# Side-chain swaps in an antibody Fv against aminoacrylate peracid reductase

The target is bacterial aminoacrylate peracid reductase: MERLNKSHRMSQIVMHGDTIYLAGQVCKDDTQDMKGQTQSVLDKIDAHLESVGSNKSKLLMVQIFVSDMSLVGQMNEVWDAWVDQNDPPARACVQAPFARPELLVEMVATAAI

The starting Fv, numbered sequentially along each chain, is: VH: EVQLVQSGAEVKKPGSSVKVSCKASGGNTRVLVISWVRQAPGQGLEWMGVIDATDGTTNYAQKFQGRVTITADESTSTAYMELSSLRSEDTAVYYCARLYLPFAQLDSWGQGTLVTVSS VL: NFMLTQPHSVSESPGKTVTISCTRSSGSIRGSYVQWYQQRPGSAPTTVIYEDKTRSSGVPDRFSGSIDSSSNSASLTISGLKTEDEADYYCQSYDSSTGNLVFGGGTKLTVL

Predicted starting complex, target first:
């Protein structure tokens, strides 16, 4: 089992066997609207997967949390442009409050190597 | 965790070249991106360039373009930095460090290699 | 192309709090992540803060990072200052337009 980029509370990436678990991803700039925050989250997922030799075509599951269900259409617009149309992951999308009210979206991803 | 071990100190004459090695071991080395940073005596950290050991792609700071060559041997997990046309101002400690691309963070540093350029 | 500006030196007494600034000259400080490195005399730098605010493993919780968009700066704050905190501190960011890492000039922290 390998753990990358540890802090006192968590690892950014955990690898066990052929499976990659990413920490929950939130945007870099929380002043952006839902589309901007979603793009930032997806870019971070891409970057983390690539850092260990994987990519979005190997995603297994993505759990999406949104702060406001009225914004899901905007999130989906960015997601649909980004997702691998041939190899899409399993996905769930639910509403949840975040510790910081500026956050509109968070994604928890697992992937294969 | 990834550990980086560098080659030993060197004394060089002006006009010559130096090649410093940086061997990575432990941790996840499947994707290895190595940056080089130098520090002149009493001065700050100065970024020199980077190599992605997987495909040999490099990027150099403009100040060193034309004098620095960074290479890697993926089979030995070793990166190399060669600096040519040495001058006394190149006297410094040369560090290698692993670049964690998602944050552009140098998350593991070698011990440093002192290069002294004297006439 | 941007620069990161730090104060050359700061000093404070044990038990007090010090803040080291890192100001970005052009483009938004939020445009890339800011890292903070500690370097003790004769040693290689080590990460204390990455991803703007995340403490590296083993770093005491008295170290914290922050971002201030209005001043276009990042800050490293060390509370409960100890003599072992005496070191040089560097901020670092990334310039996506050139692919370069950018370091601040460094700050010498003295604990008196």
């Amino acid at each position: 089992m390998e753990r990358l980029n540890k802090s006192h509370r968590m690892s950014q990436i955990v690898m066990h066997g052929d499976t990659i678990y990413l920490a929950g991803q939130v945007c870099k700039d929380d002043t952006q609207d839902m589309k901007g925050q979603t793009q930032s989250v997806l870019d971070k997922i891409d970057a983390h997967l690539e850092s260990v030799g994987s990519n979005k075509s190997k995603l297994l599951m993505v759990q999406i949390f949104v702060s406001d269900m009225s914004l899901v259409g905007q999130m989906n617009e960015v997601w649909d442009a980004w997702v691998d149309q041939n190899d899409p992951p399993a996905r769930a999308c639910v509403q949840a409050p975040f510790a910081r009210p500026e956050l509109l979206v968070e994604m928890v991803a697992t992937a294969a190597i | 965790e990834v550990q980086l071990v560098q080659s030993g100190a060197e004394v060089k004459k002006p006009g010559s070249s130096v090649k410093v090695s940086c061997k990575a071991s432990g941790g996840n080395t499947r994707v290895l991106v190595i940056s080089w940073v130098r520090q002149a005596p009493g001065q700050g950290l100065e970024w020199m360039g980077v190599i992605d050991a997987t495909d040999g792609t490099t990027n150099y700071a403009q100040k060193f373009q034309g004098r620095v060559t960074i290479t890697a041997d993926e089979s030995t997990s070793t990166a190399y930095m060669e600096l040519s046309s040495l001058r006394s101002e190149d006297t410094a400690v040369y560090y290698c460090a692993r670049l964690y691309l998602p944050f552009a963070q140098l998350d593991s540093w070698g011990q440093g290699t002192l290069v002294t350029v004297s006439s | 192309n941007f620069m990161l500006t730090q104060p050359h030196s700061v000093s404070e007494s044990p038990g007090k709090t010090v803040t080291i600034s890192c100001t970005r000259s052009s483009g938004s400080i939020r445009g890339s992540y800011v890292q903070w490195y500690q370097q003790r005399p004769g040693s290689a730098p080590t990460t204390v803060i990455y991803e703007d605010k995340t403490r590296s493993s083993g770093v005491p919780d008295r170290f914290s990072g922050s971002i201030d968009s209005s001043s276009n700066s990042a800050s490293l704050t060390i509370s409960g200052l100890k003599t072992e905190d005496e070191a040089d501190y560097y901020c670092q960011s990334y310039d996506s337009s050139t692919g370069n890492l950018v370091f601040g000039g460094g700050t010498k922290l003295t604990v008196l």

All structures and binding effects here are computed estimates that only experiments could confirm.

## H:P102->Y

Swapping H:P102->Y in CDR-H3 scores far below the start. (H: and L: mark the binder's heavy and light chains; target residues have no prefix.) The proline rests against A47, H48 and S51 on a target helix, whereas the tyrosine mutant cannot be placed reliably. A large ring may not fit there, and the loop may miss proline's rigidity. The start remains the running best.

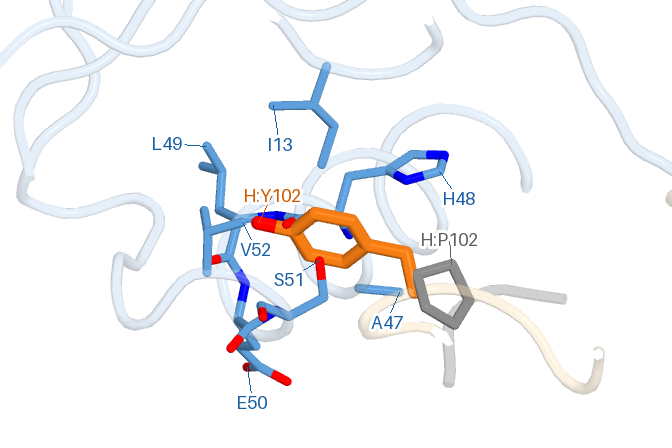
H:P102->Y laid onto the earlier pose, with the old side chain gray, the new one orange and target residues, including A47, H48 and S51, blue. The close-ups each come from a single predicted structure, whose polar contacts are dashed; the text counts only contacts that most of the models share.

## H:R30->T

In CDR-H1, H:R30->T scores about level with the running best. Arginine forms a salt bridge with E2, while threonine makes no lasting contact. The bridge seems to be worth little, as is common for charge pairs exposed to water. The swap is not kept.

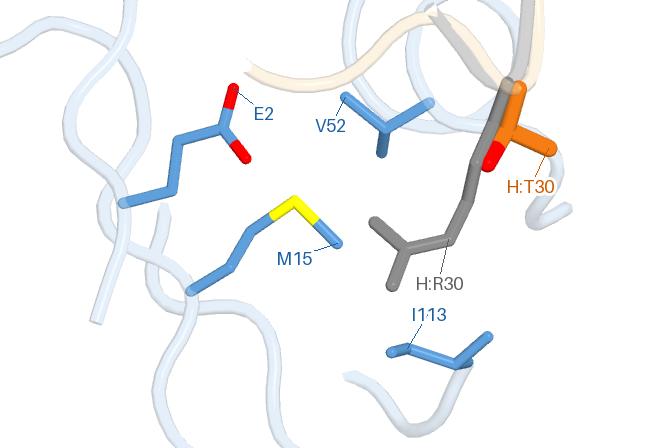
H:R30->T with target residues E2, M15, V52 and I113.

## H:N28->Y

The CDR-H1 swap H:N28->Y is predicted to strengthen binding. Asparagine only grazes E2, L4, M15 and V52. Tyrosine packs against them and hydrogen-bonds to the V52 backbone, and elsewhere L:Y50 gains a hydrogen bond to N5. The ring probably covers a largely nonpolar patch that asparagine is too small to fill. This mutant becomes the running best.

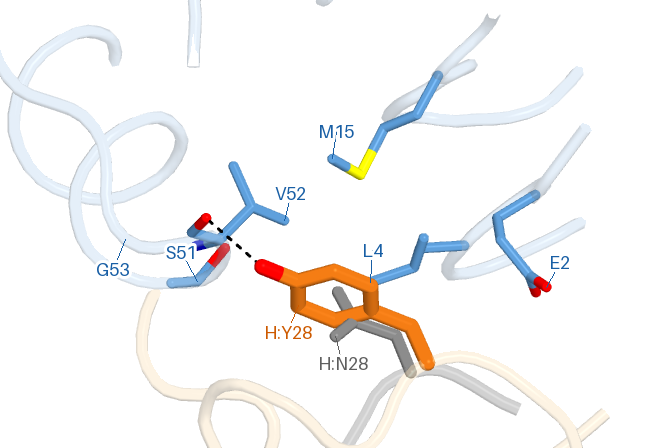
H:N28->Y with target residues E2, L4, M15 and V52.

## H:Y28->R and H:Y100->D

Combining H:Y28->R with the CDR-H3 swap H:Y100->D has a strongly negative predicted effect. Beforehand, H:Y28 covers the patch around L4, and H:Y100 lies against N5 and H48, hydrogen-bonding to the latter. The mutant has no dependable modelled position. Trading aromatic rings for charges plausibly costs packing, but neither swap can be blamed alone. Both are dropped.

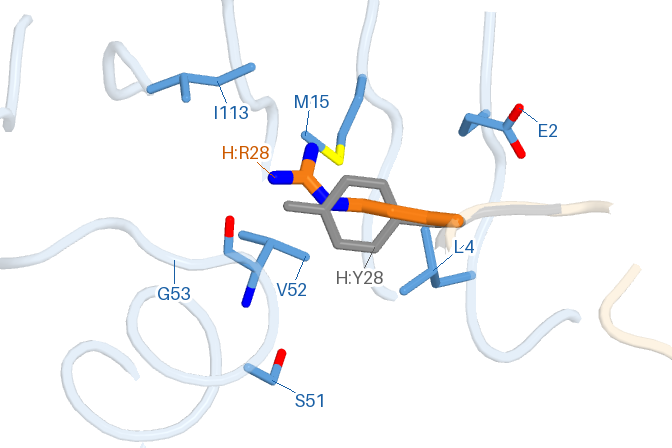
H:Y28->R laid onto the earlier pose, near target residues E2, L4, M15 and V52.

## L:S56->W

With L:S56->W in CDR-L2, predicted binding is essentially unchanged. Serine skims K6, S7 and H8, while tryptophan leans on N5 instead. Extra bulk beside this polar target loop seems to bring no net benefit, and the running best keeps its serine.

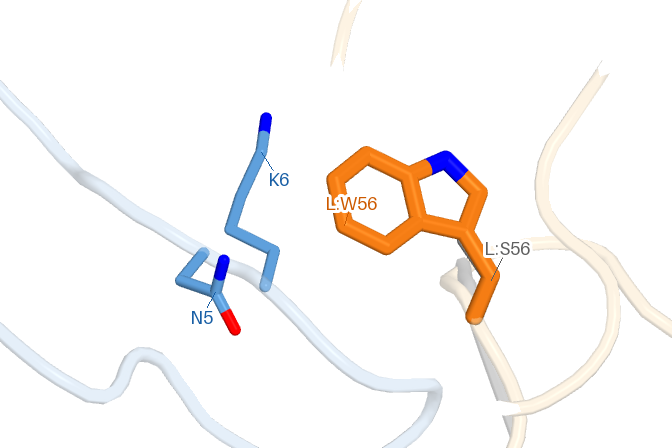
L:S56->W with target residues N5 and K6.

## H:Y100->F

The H:Y100->F mutant scores above the running best. Without the hydroxyl, the ring gives up its hydrogen bond and packing with H48, keeps N5 and picks up I13. Nearby, H:L101 gains contact with E50 as H:P102 loses S51. A purely nonpolar ring may settle better beside I13, outweighing the lost hydrogen bond. The swap is carried forward alongside H:Y28.

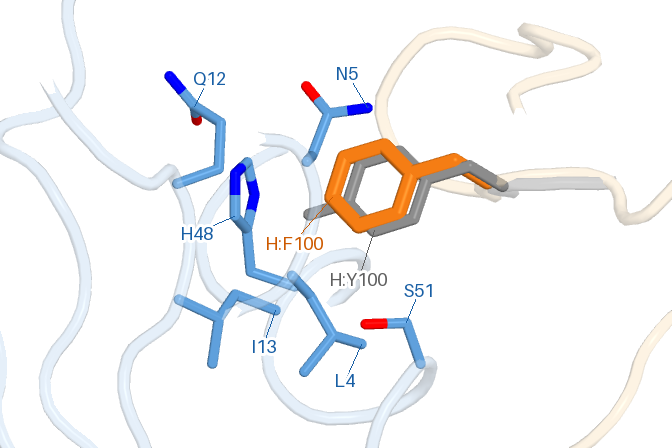
H:Y100->F with target residues N5, Q12, I13 and H48.

## H:D52->H and L:S56->P

Together, H:D52->H in CDR-H2 and L:S56->P in CDR-L2 have a positive predicted effect. The aspartate sits close to E50, another negative charge, so histidine probably relieves repulsion even though it hardly reaches E50. Proline, like serine, only brushes the target around K6 and S7, but it may steady its own loop. L:R30 also gains a salt bridge with D30. This mutant cannot divide the credit, and both swaps join the running best.

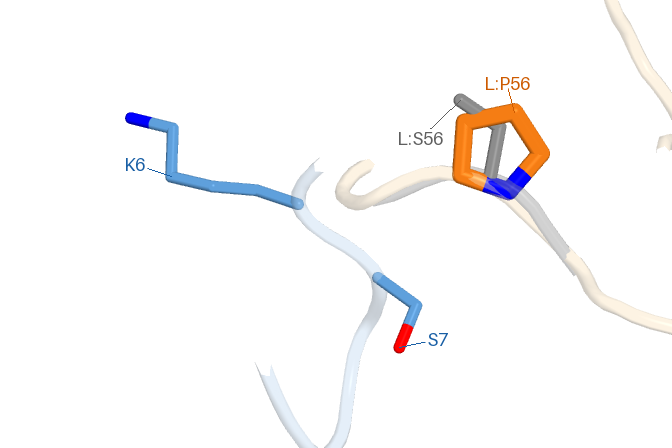
L:S56->P with target residues K6 and S7.

## H:F100->Y and H:P102->L

The CDR-H3 pair H:F100->Y and H:P102->L is far inferior by the score. Tyrosine recovers its hydrogen bond to H48, and leucine reaches K44 as well as A47 and H48. However, H:Q105 and L:Y50 lose hydrogen bonds to N5, and L:R30 trades its D30 salt bridge for a backbone hydrogen bond with K28. Tyrosine has already scored below phenylalanine, but so large a drop suggests that leucine also disturbs the fit. Neither swap is kept.

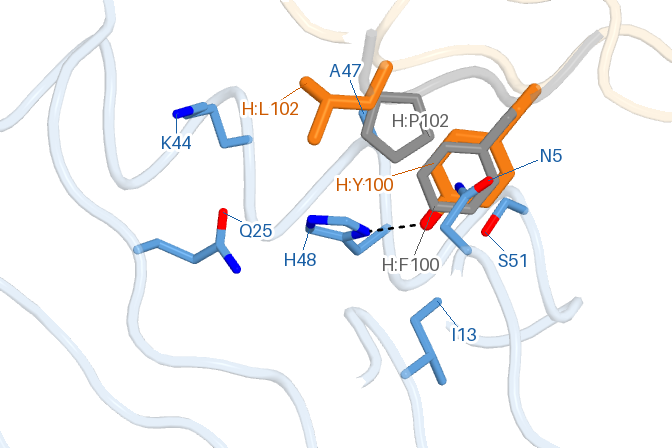
H:F100->Y and H:P102->L with target residues N5, I13, K44, A47 and H48.

## H:P102->A and H:Q105->L

Pairing H:P102->A with H:Q105->L, also in CDR-H3, is predicted to weaken binding. Alanine preserves the packing against A47 and H48, but leucine cannot replace glutamine's hydrogen bond to N5. H:F103 and L:Y50 lose contacts with N5 too, although H:D107 gains a hydrogen bond to it. The cost could come from this rearranged network, a looser loop or both. The running best stands.

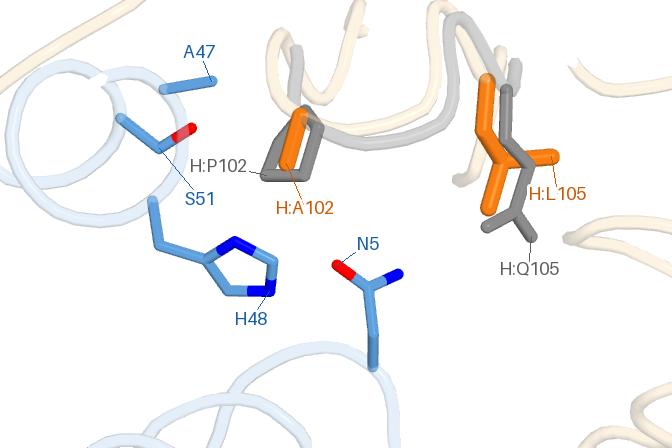
H:P102->A and H:Q105->L with target residues N5, A47, H48 and S51.

## H:L99->T and H:L101->G

A mutant carrying H:L99->T and H:L101->G in CDR-H3 scores far below the running best. Neither leucine nor threonine at H:99 makes a persistent target contact. H:L101 lies against E50 and S51, and glycine replaces that packing with a backbone hydrogen bond to S51. The salt bridge from H:E1 to K6 also disappears. Lost packing is a plausible cause, though H:L99 could matter for loop shape. The pair is discarded.

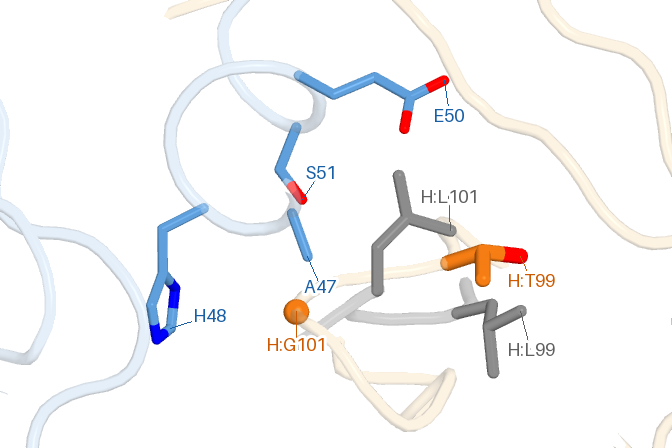
H:L101->G and H:L99->T with target residues A47, H48, E50 and S51.

## H:L101->G

On its own, H:L101->G is predicted to weaken binding greatly. The leucine that covers E50 and S51 is gone, and no trustworthy binding arrangement emerges. This swap is therefore enough for a large loss without any change at H:99, probably because glycine both removes packing and makes the loop more flexible. Leucine stays.

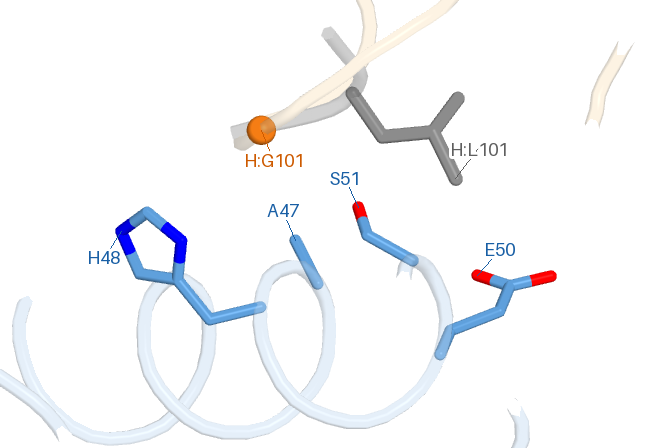
H:L101->G with target residues A47, H48, E50 and S51.

## H:G27->Y and L:S57->D

The predicted effect of H:G27->Y in CDR-H1 with L:S57->D in CDR-L2 is negative. Tyrosine packs against E2, which glycine scarcely reaches. Aspartate keeps the backbone-to-backbone hydrogen bond with K6 and rests on K6 and S7, but lacks serine's bond to the S7 backbone. Elsewhere, H:E1 loses its salt bridge to K6, H:F100 its packing with Q12 and H:F103 its packing with N5. These losses may outweigh the local gains, and neither swap is retained.

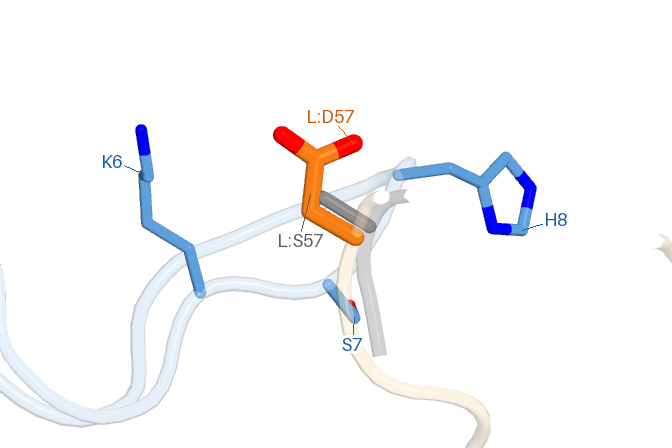
L:S57->D with target residues K6, S7 and H8.

## H:Q105->D

By the score, H:Q105->D is inferior to the running best. Both side chains hydrogen-bond to N5, so that bond alone does not explain the difference. Among other shifts, H:F103 loses packing with N5 and L:Y33 with K44. The shorter, charged aspartate may keep its bond at the expense of the surrounding fit. Glutamine is retained.

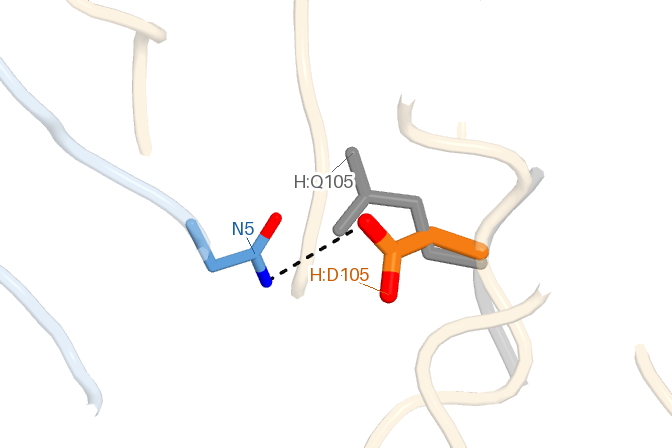
H:Q105->D with target residue N5.

## H:R30->Y

Back in CDR-H1, H:R30->Y scores below the running best. Arginine now only grazes I113, and tyrosine does little more than brush V52. The clearer change is at H:Y28, which loses its packing with L4 and V52 and its hydrogen bond to the V52 backbone. Since threonine was tolerated earlier, the likely problem is the new ring displacing its neighbor. The swap is dropped.

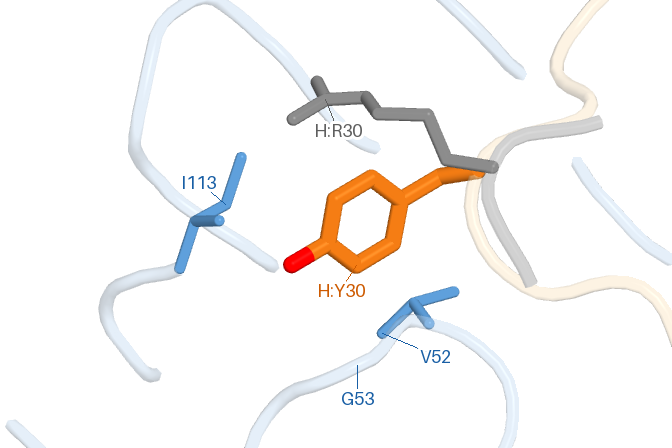
H:R30->Y with target residues V52, G53 and I113.

## L:P56->T

The CDR-L2 swap L:P56->T has a negative predicted effect. Both residues make only glancing contact with K6 and S7, and proline also with H8, so contacts explain little. The result fits the idea that proline helps by shaping the loop, and it stays.

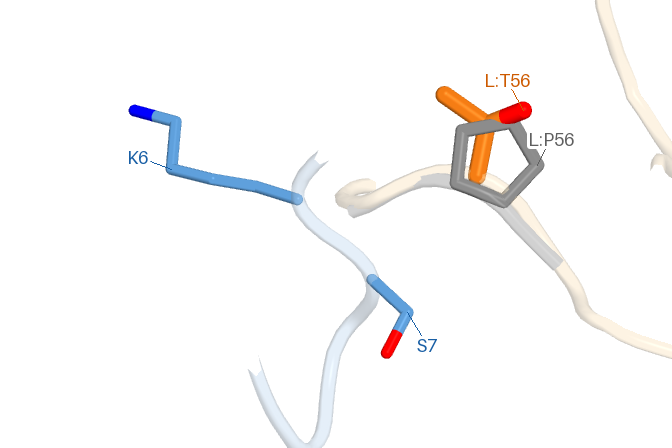
L:P56->T with target residues K6 and S7.

## H:F103->N

In CDR-H3, H:F103->N is predicted to weaken binding sharply. Phenylalanine packs against N5, Q12 and H48, while asparagine offers just a hydrogen bond to N5. L:Y50 also loses a hydrogen bond to N5, and H:Y28 and L:Y33 lose some packing. A small polar group apparently cannot replace the ring's broad surface, even among polar target residues. The running best is unchanged.

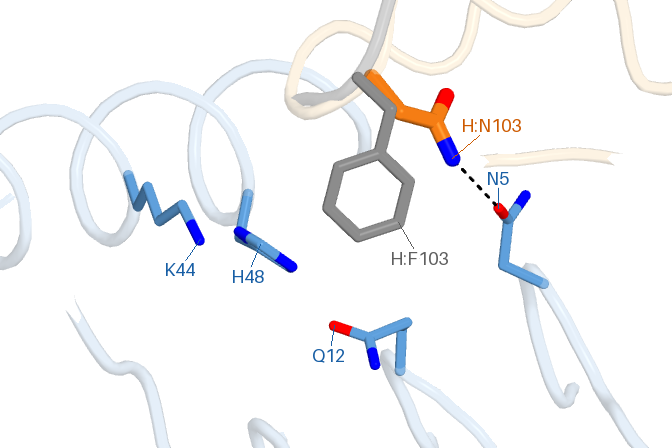
H:F103->N with target residues N5, Q12, K44 and H48.

## The design with H:N28->Y, H:D52->H, H:Y100->F and L:S56->P

The overall best design carries these four swaps, scores far above the start and has a confidently predicted interface.

Its sequence is: VH: EVQLVQSGAEVKKPGSSVKVSCKASGGYTRVLVISWVRQAPGQGLEWMGVIHATDGTTNYAQKFQGRVTITADESTSTAYMELSSLRSEDTAVYYCARLFLPFAQLDSWGQGTLVTVSS VL: NFMLTQPHSVSESPGKTVTISCTRSSGSIRGSYVQWYQQRPGSAPTTVIYEDKTRPSGVPDRFSGSIDSSSNSASLTISGLKTEDEADYYCQSYDSSTGNLVFGGGTKLTVL

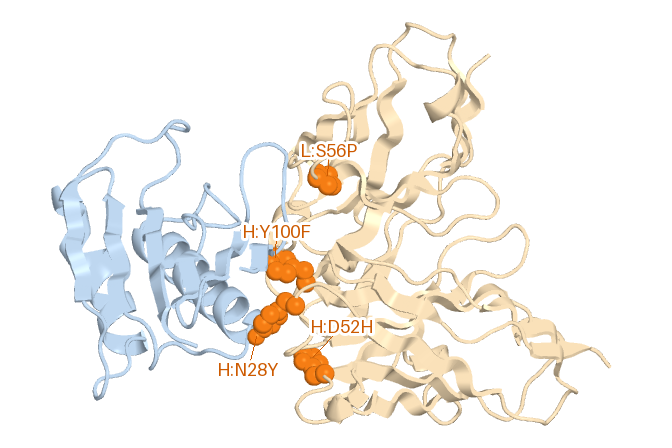
The final complex, with the target pale blue, the binder pale orange and side chains that differ from the start as orange spheres.

## What this target wants from a binder

The predictions favor a nonpolar CDR-H3 tip: phenylalanine at H:100 against N5, Q12 and I13, leucine at H:101 against E50 and S51, compact proline at H:102 against A47 and H48, and phenylalanine at H:103 against N5, Q12 and H48. They also favor tyrosine at H:28, covering L4, M15 and V52.

Polar contacts surround this modelled core. H:Q105 and L:Y50 hydrogen-bond to N5, L:Y33 and L:E51 engage K44, and L:S57 holds the backbone of K6 and S7. Salt bridges link H:E1 to K6 and L:R30 to D29 and D30. Proline is preferred at L:56, while histidine in place of an acid at H:52, near E50, is supported only as part of a pair.

The predictions argue against bulk at H:102, glycine at H:101, a small polar residue at H:103, aspartate at H:105 and tyrosine at H:30. Overall, they favor swaps that improve the fit while leaving the core packing and the network around N5 in place.